Designing a nanobody against a Gemmobacter anti-sigma factor antagonist

How can a binder cover greasy side chains while satisfying the polar groups among them? This site on the anti-sigma factor antagonist from Gemmobacter poses that problem: its helices and loops mix leucines and other nonpolar residues with hydroxyls, backbone groups and positive charges.

The target sequence: MHFATHILNGITFVTPDAARLDASTAPALREMLVGCLDAGAQSVVLDLTGVTFLDSSALGALIAAAKRAGRNGPFAVCGVQPAVARLFALTHMDRVFTVHPSKAEALARSTA

The starting nanobody: EVQLVESGGGLVQAGGSLRLSCVASGIISSLNLMAWYRQPPGNERDWVATIVREFTNYADSVKGRFTVSRDNAKNTLYLQMNSLEPEDTATYYCWDFGREIWGQGTLVTVSS

The two are predicted to dock like this:
């Protein structure tokens, strides 16, 4: 499992190279996200544009990053595809971390 | 084949308590991504609570009164309902996000 990282306007965007995030990828995902926050990244956004599936292990990794960052902290996701968006809506993940419709929206929010 | 069977519903006076069970049978991966919903008479299903691994999330209307727990050895998800109110009257369903299946429901009636 590999992640592309790009810093734009002080935001560290993390992009997984897989369409599915599951138990096989969740430990690396957790280490990457928490690692960015531990290193002092001012804002971390997971870009899920290419991701079509999350299971409970991957969702657990996102929750761990959100807990490390705090509810209104520097962790968010963006670019959620319909199946993942439905999962987030049904599990009410907006109570746990910020969900942006797109990378452009994540960038716009960061200037506020 | 996975099946979900709810039980524990019944008639209870306001202020009382009930514990609902949702037993999963058949070939099942885990109870790591589950929810409770309820359908009041004549209304649509409303979200009650979600469990993601050890993380739990609750609707505001039940927060502090309802608790989700899990016993993996028994393949059972629980909903402990305390301080019941007449508006809690509904058929309660458990939901498996991974397989997108519902149980048959168990009726809870709260009288004043």
């Amino acid at each position: 499992m590999h992640f592309a990282t790009h810093i734009l306007n002080g935001i560290t965007f993390v992009t997984p190279d897989a369409a599915r995030l599951d138990a096989s990828t969740a430990p690396a995902l957790r280490e990457m996200l928490v690692g960015c926050l531990d290193a002092g990244a001012q804002s971390v956004v997971l870009d899920l544009t290419g991701v079509t599936f999350l299971d409970s292990s991957a969702l657990g990794a996102l929750i761990a990053a959100a807990k490390r960052a705090g509810r209104n902290g520097p962790f968010a996701v963006c670019g959620v595809q319909p199946a993942v968006a439905r999962l987030f809506a049904l599990t009410h993940m907006d109570r746990v971390f910020t969900v942006h419709p797109s990378k452009a929206e994540a960038l716009a929010r960061s200037t506020a | 084949e996975v099946q979900l069977v709810e039980s524990g519903g019944g008639l209870v006076q306001a202020g009382g308590s009930l514990r609902l069970s949702c037993v999963a049978s058949g070939i099942i991966s885990s109870l790591n991504l589950m929810a409770w919903y309820r359908q009041p008479p004549g209304n649509e299903r409303d979200w009650v609570a979600t469990i993601v691994r050890e993380f739990t999330n609750y609707a505001d209307s039940v927060k502090g009164r309802f608790t989700v727990s899990r016993d993996n050895a028994k393949n059972t998800l629980y909903l402990q309902m305390n301080s019941l109110e007449p508006e809690d009257t509904a058929t309660y369903y458990c939901w498996d996000f991974g397989r997108e299946i519902w149980g048959q429901g168990t009726l809870v009636t709260v009288s004043s």

Every structure and outcome described here is computed rather than measured. Numbering runs sequentially along each chain, without an antibody scheme. Each trial mutates the incumbent, the best binder so far.

Problem: Trial 1 makes E100->N in the binder's CDR3 loop. What does removing this charge do?

Solution: It is predicted to boost binding, and N100 is kept. Glutamate forms a salt bridge with target R86, whereas asparagine only grazes it. The contacts do not explain the gain, though exposed salt bridges often contribute little because water competes for both partners.

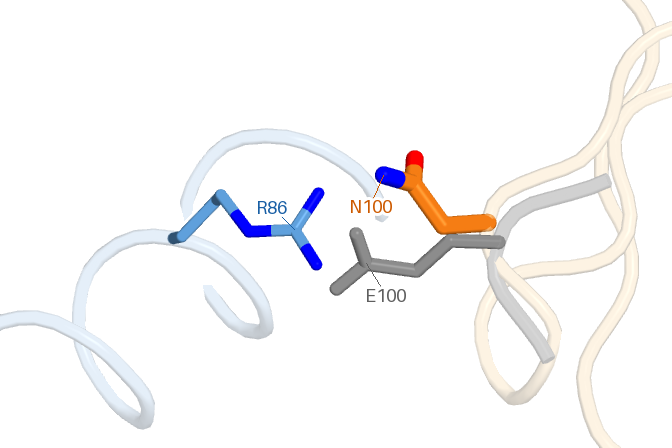
E100->N beside target R86, with the old side chain gray, the new one orange and the target blue. Each close-up shows one of several predicted models, with close polar atoms joined by dashes; the discussion ignores those that don't recur across predictions.

Problem: Trial 2 tries T50->S in CDR2. Does one methyl group matter?

Solution: The variant comes out far behind in the prediction. T50 rests against target T91 and hydrogen-bonds to its backbone; with serine, the binder cannot be placed reliably. Since the hydroxyl remains, the methyl probably supplies packing or orients that bond.

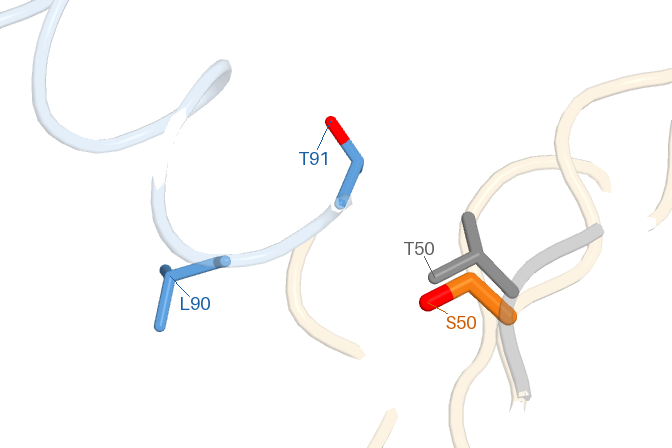
T50->S near target L90 and T91.

Problem: How does L33->W, in CDR1, fare in trial 3?

Solution: It is predicted to diminish binding sharply. Leucine lies against target L87, while tryptophan leaves the binding arrangement uncertain. Both are hydrophobic, so the double ring may simply be too large.

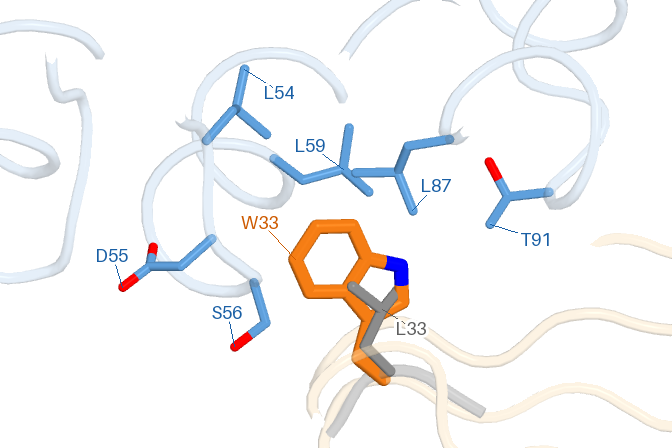
L33->W among target S56, L59, L87 and T91.

Problem: Trial 4 combines S29->D/F97->Y, in CDR1 and CDR3. What follows?

Solution: The pair comes out ahead in the prediction and becomes the incumbent. Position 29 has no lasting target contact in either form. F97 touches target L87 and L90; tyrosine touches target F53 and L87 and hydrogen-bonds to the backbone of target L54. Binder L33 also gains target S56 and L59, and binder W95 gains target T91. The added hydroxyl is a plausible cause, but this trial cannot separate the mutations.

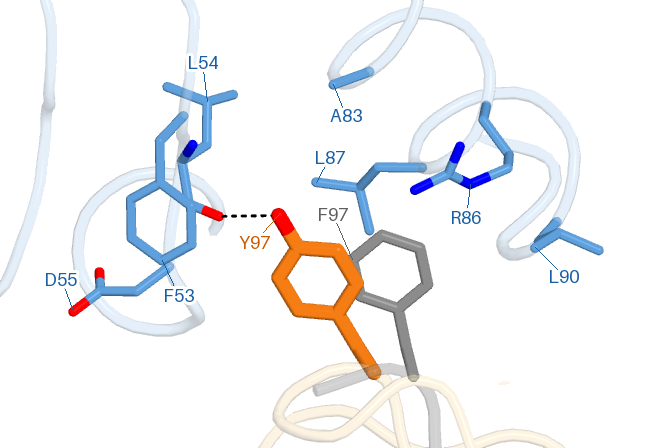
F97->Y near target F53, L54, L87 and L90.

Problem: Trial 5 introduces L33->F/Y58->F in CDR1 and CDR2. Do two phenylalanines suit the site?

Solution: They are predicted to diminish binding greatly. F33 keeps leucine's contacts and adds target T91, while position 58 keeps its backbone hydrogen bond to target R95. Elsewhere, binder Y97 gains target L90 and T91, but binder Y37, R53 and W95 lose contacts with target L90, S56 and T91, respectively. Extra bulk at 33 may shift the interface, though either mutation could be responsible.

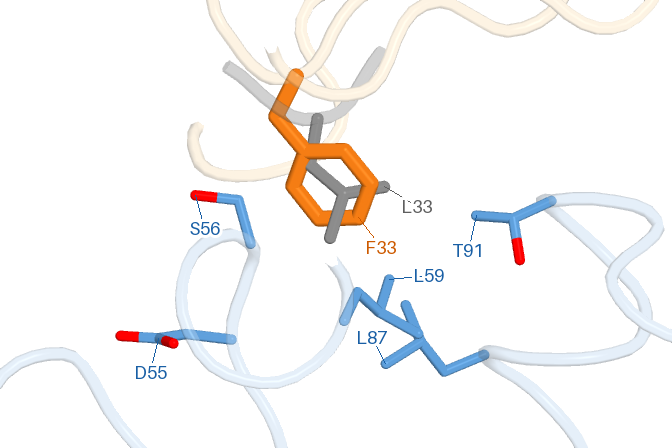
L33->F among target S56, L59, L87 and T91.

Problem: What happens when trial 6 shortens a CDR3 side chain with R99->S?

Solution: The mutation is predicted to boost binding and is carried forward. Neither residue contacts the target consistently, so the contacts offer no explanation. Removing a positive charge might ease repulsion from this basic site.

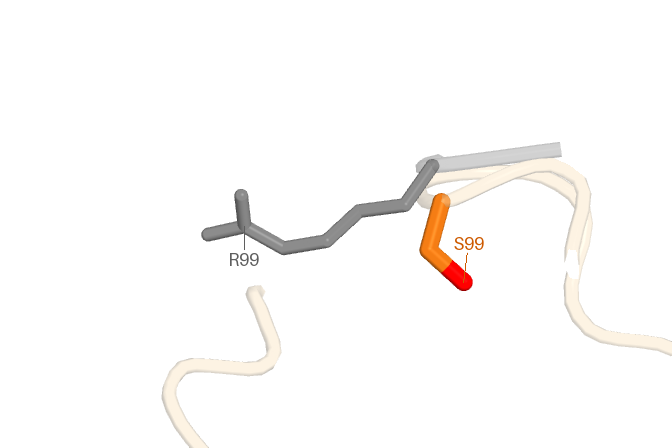
R99->S, with no target residue close enough to draw.

Problem: Trial 7 puts a charge into CDR1 with L33->R. How does it compare?

Solution: It falls far behind in the prediction, with no dependable binding geometry. The incumbent's leucine nestles against target S56, L59 and L87, a mostly nonpolar patch where burying a long, charged side chain is probably costly.

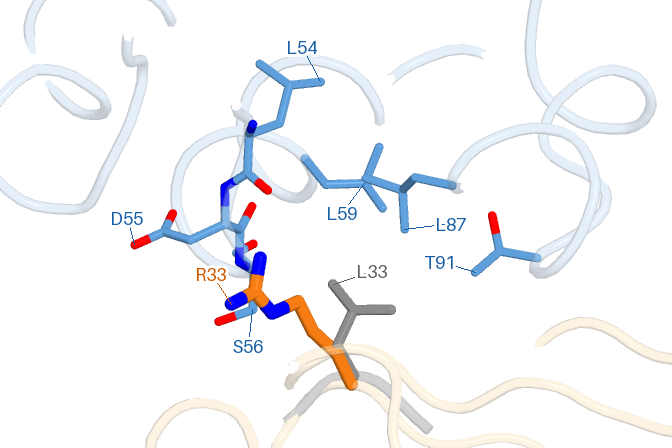
L33->R laid onto the incumbent's pose, near target S56, L59 and L87.

Problem: Trial 8 makes R53->I/F55->V in CDR2. What do these branched side chains bring?

Solution: They are predicted to diminish binding severely, and no clear complex emerges. In the incumbent, R53 touches target S56 and hydrogen-bonds to target S57, while binder F55 covers target I63, K67 and V96. Isoleucine cannot make that bond and valine lacks the ring's reach; either loss could matter.

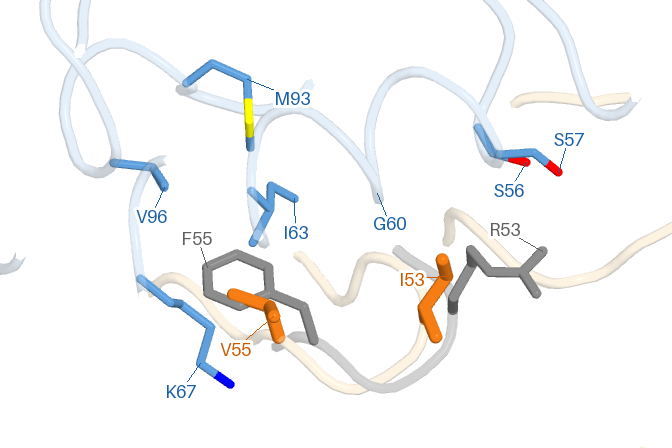
R53->I/F55->V near target S56, S57, I63, K67 and V96.

Problem: Where does R53->Y/Y97->L, spanning CDR2 and CDR3, land in trial 9?

Solution: It lands far behind in the prediction, without a trustworthy placement. The replaced residues hydrogen-bond to target S57 and the backbone of target L54. Leucine has no hydroxyl and tyrosine lacks arginine's flexibility, so both links may suffer.

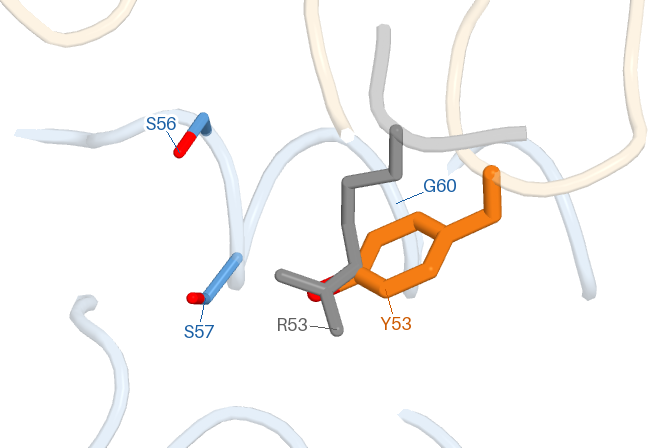
R53->Y near target S56, S57 and G60.

Problem: Trial 10 enlarges two CDR3 residues with Y97->W/N100->Q. Which way does binding move?

Solution: The pair is predicted to diminish binding. Tryptophan still meets target L87 and bonds to the backbone of target L54, and glutamine keeps the hydrogen bond that N100 now makes to target R86. These unchanged contacts leave the decline unexplained.

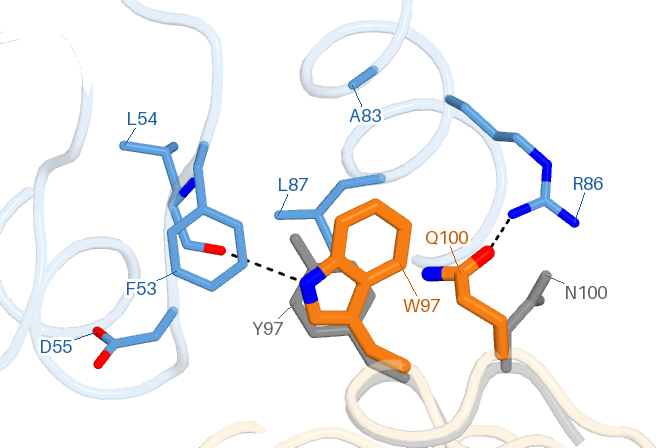
Y97->W/N100->Q near target L54, R86 and L87.

Problem: Trial 11 replaces two CDR2 rings through F55->L/Y58->G. What is the effect?

Solution: The design comes out far behind in the prediction, its position on the target unresolved. Leucine may cover target I63, K67 and V96 less fully than phenylalanine. Binder Y58 only brushes target R95, but glycine could loosen the binder's backbone, so the blame cannot be assigned.

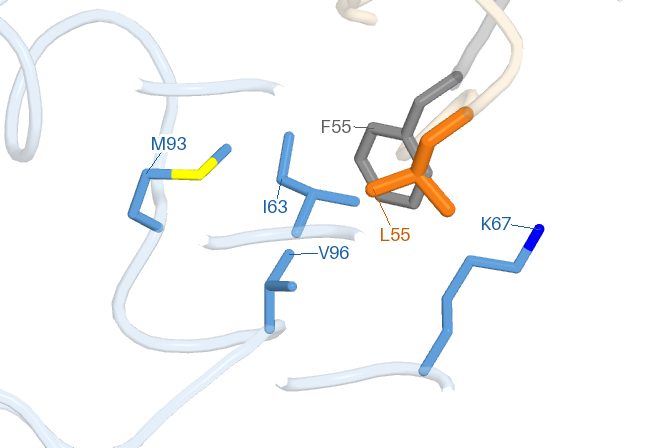
F55->L near target I63, K67, M93 and V96.

Problem: Trial 12 tries Y97->S in CDR3. How does a smaller hydroxyl-bearing residue do?

Solution: It is predicted to diminish binding steeply. The hydrogen bond to the backbone of target L54 disappears, and contact with target L87 becomes faint. Serine is probably too short to deliver its hydroxyl to the same place.

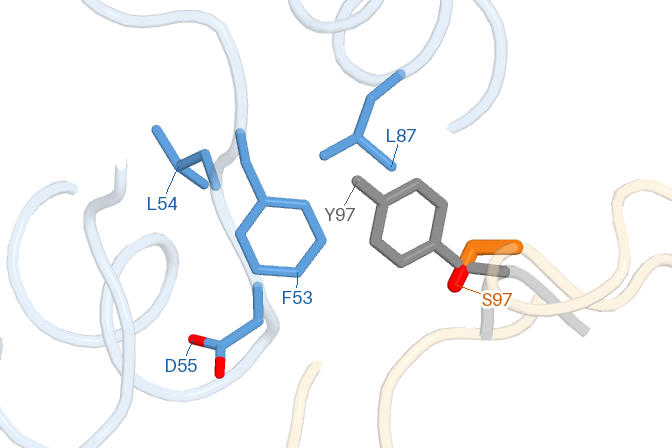
Y97->S near target F53, L54, D55 and L87.

Problem: What comes of T50->A/N100->E, in CDR2 and CDR3, in trial 13?

Solution: The pair comes out far behind in the prediction. Alanine still touches target T91 but loses the bond to its backbone, and glutamate fails to hold target R86. Binder Y37 and N57 gain contacts, while binder L33 loses target L59 and binder W95 loses target T91. This fits the preference for threonine in trial 2, although glutamate may contribute.

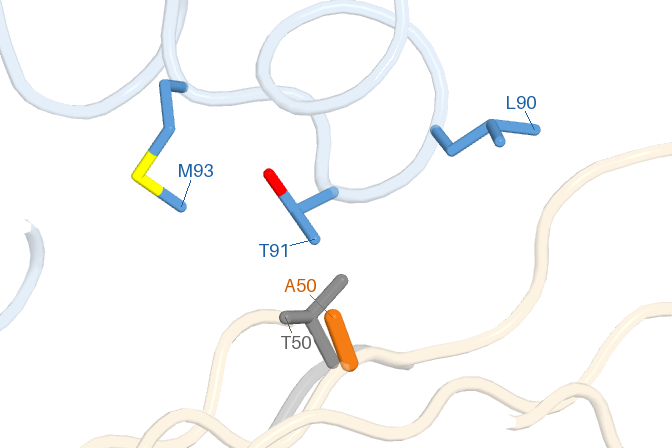
T50->A near target L90, T91 and M93.

Problem: Trial 14 exchanges CDR3 rings with W95->Y/Y97->H. Are these aromatics interchangeable?

Solution: The exchange is predicted to diminish binding greatly. Binder W95 lies against target L90 and T91, which its replacement no longer holds. Histidine moves onto those two residues, leaving target L54 and L87, and binder Y37 and T50 lose their bonds to the target backbone. The smaller rings seem unable to cover both patches together.

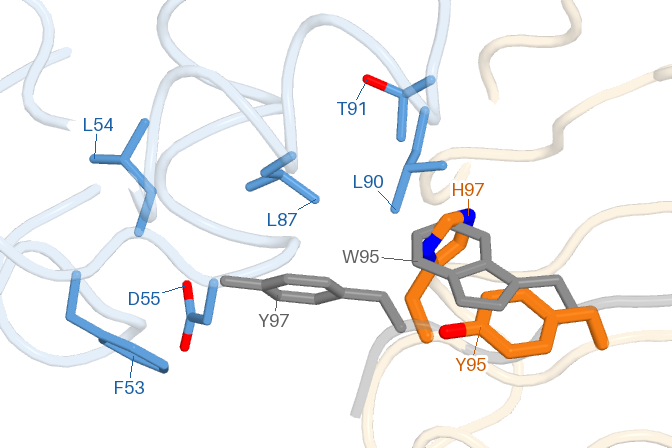
W95->Y/Y97->H near target L54, L87, L90 and T91.

Problem: Trial 15 restores a starting CDR3 residue with Y97->F. What does that change?

Solution: It puts the design far behind in the prediction. The ring still meets target L87, but the bond to the backbone of target L54 is gone, and binder W95 loses target T91. Only the hydroxyl differs, which supports its proposed role in trial 4.

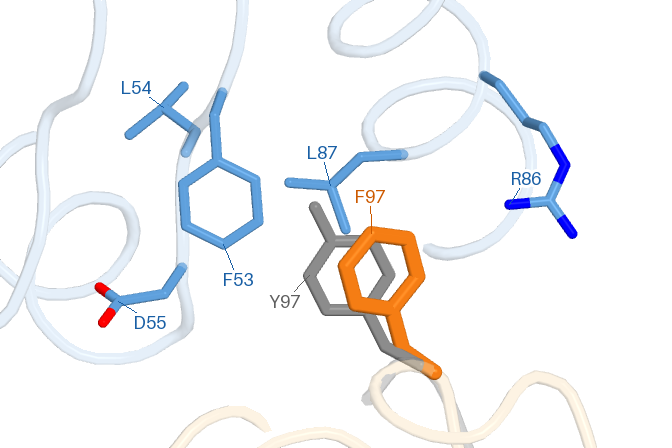
Y97->F near target F53, L54 and L87.

Problem: How does N57->L/N100->D, in CDR2 and CDR3, perform in trial 16?

Solution: It is predicted to boost binding, and both mutations join the incumbent. Where N57 only skims target H92, R95 and V96, leucine settles against all three. Aspartate turns the hydrogen bond with target R86 into a salt bridge. Either could help; since glutamate trails asparagine in trial 1, any benefit at 100 probably depends on short length as well as charge.

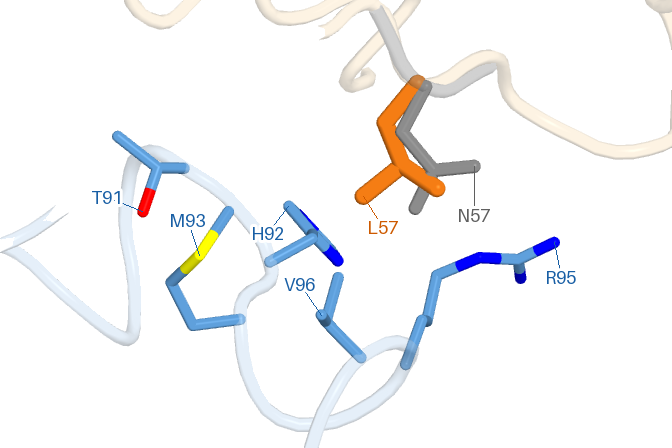
N57->L near target H92, R95 and V96.

Problem: Trial 17 adds bulk in CDR1 with A35->L. What results?

Solution: The variant comes out behind in the prediction. Alanine lightly touches target L90, and leucine makes only glancing contact with target L90 and T91. Binder Y97 gains target L90, but binder L33 loses target L59 and L87, and binder Y37 loses its bond to the backbone of target L90. The larger side chain may displace its neighbors.

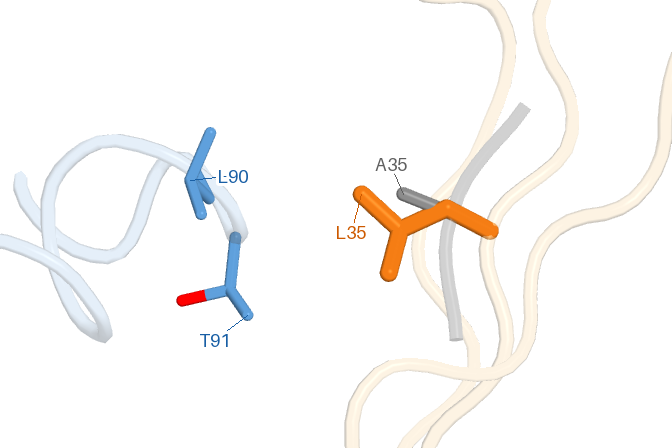
A35->L near target L90 and T91.

The best design is the incumbent from trial 16, carrying S29->D/N57->L/F97->Y/R99->S/E100->D. It comes out far ahead of the start in the prediction, with a confidently modelled interface.

Its sequence: EVQLVESGGGLVQAGGSLRLSCVASGIIDSLNLMAWYRQPPGNERDWVATIVREFTLYADSVKGRFTVSRDNAKNTLYLQMNSLEPEDTATYYCWDYGSDIWGQGTLVTVSS

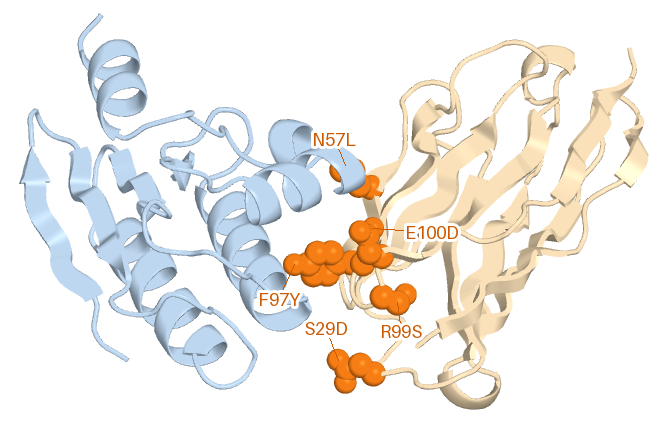
The final complex, with the target pale blue, the binder pale orange and side chains that differ from the start as orange spheres.

What does this target want from a binder? The predictions favor closely fitted nonpolar side chains: leucine at 33 against target L59 and L87, and, on evidence from paired mutations, phenylalanine at 55 over target I63 and V96, leucine at 57 beside target H92 and V96, and tryptophan at 95 on target L90 and T91. They clearly favor two residues that combine packing with a hydrogen bond to the target backbone: threonine at 50 for target T91 and tyrosine at 97 for target L54.

Around these, the favored design pairs binder R53 with target S57 and binder D100 with target R86, and has serine in place of arginine at 99. Binder Y37, W47, V52 and D60 also make contacts, the last a salt bridge to target R95, but remain untested. The predictions disfavor large rings or arginine at 33, extra bulk at 35, trimming threonine 50, and every tested replacement of tyrosine 97.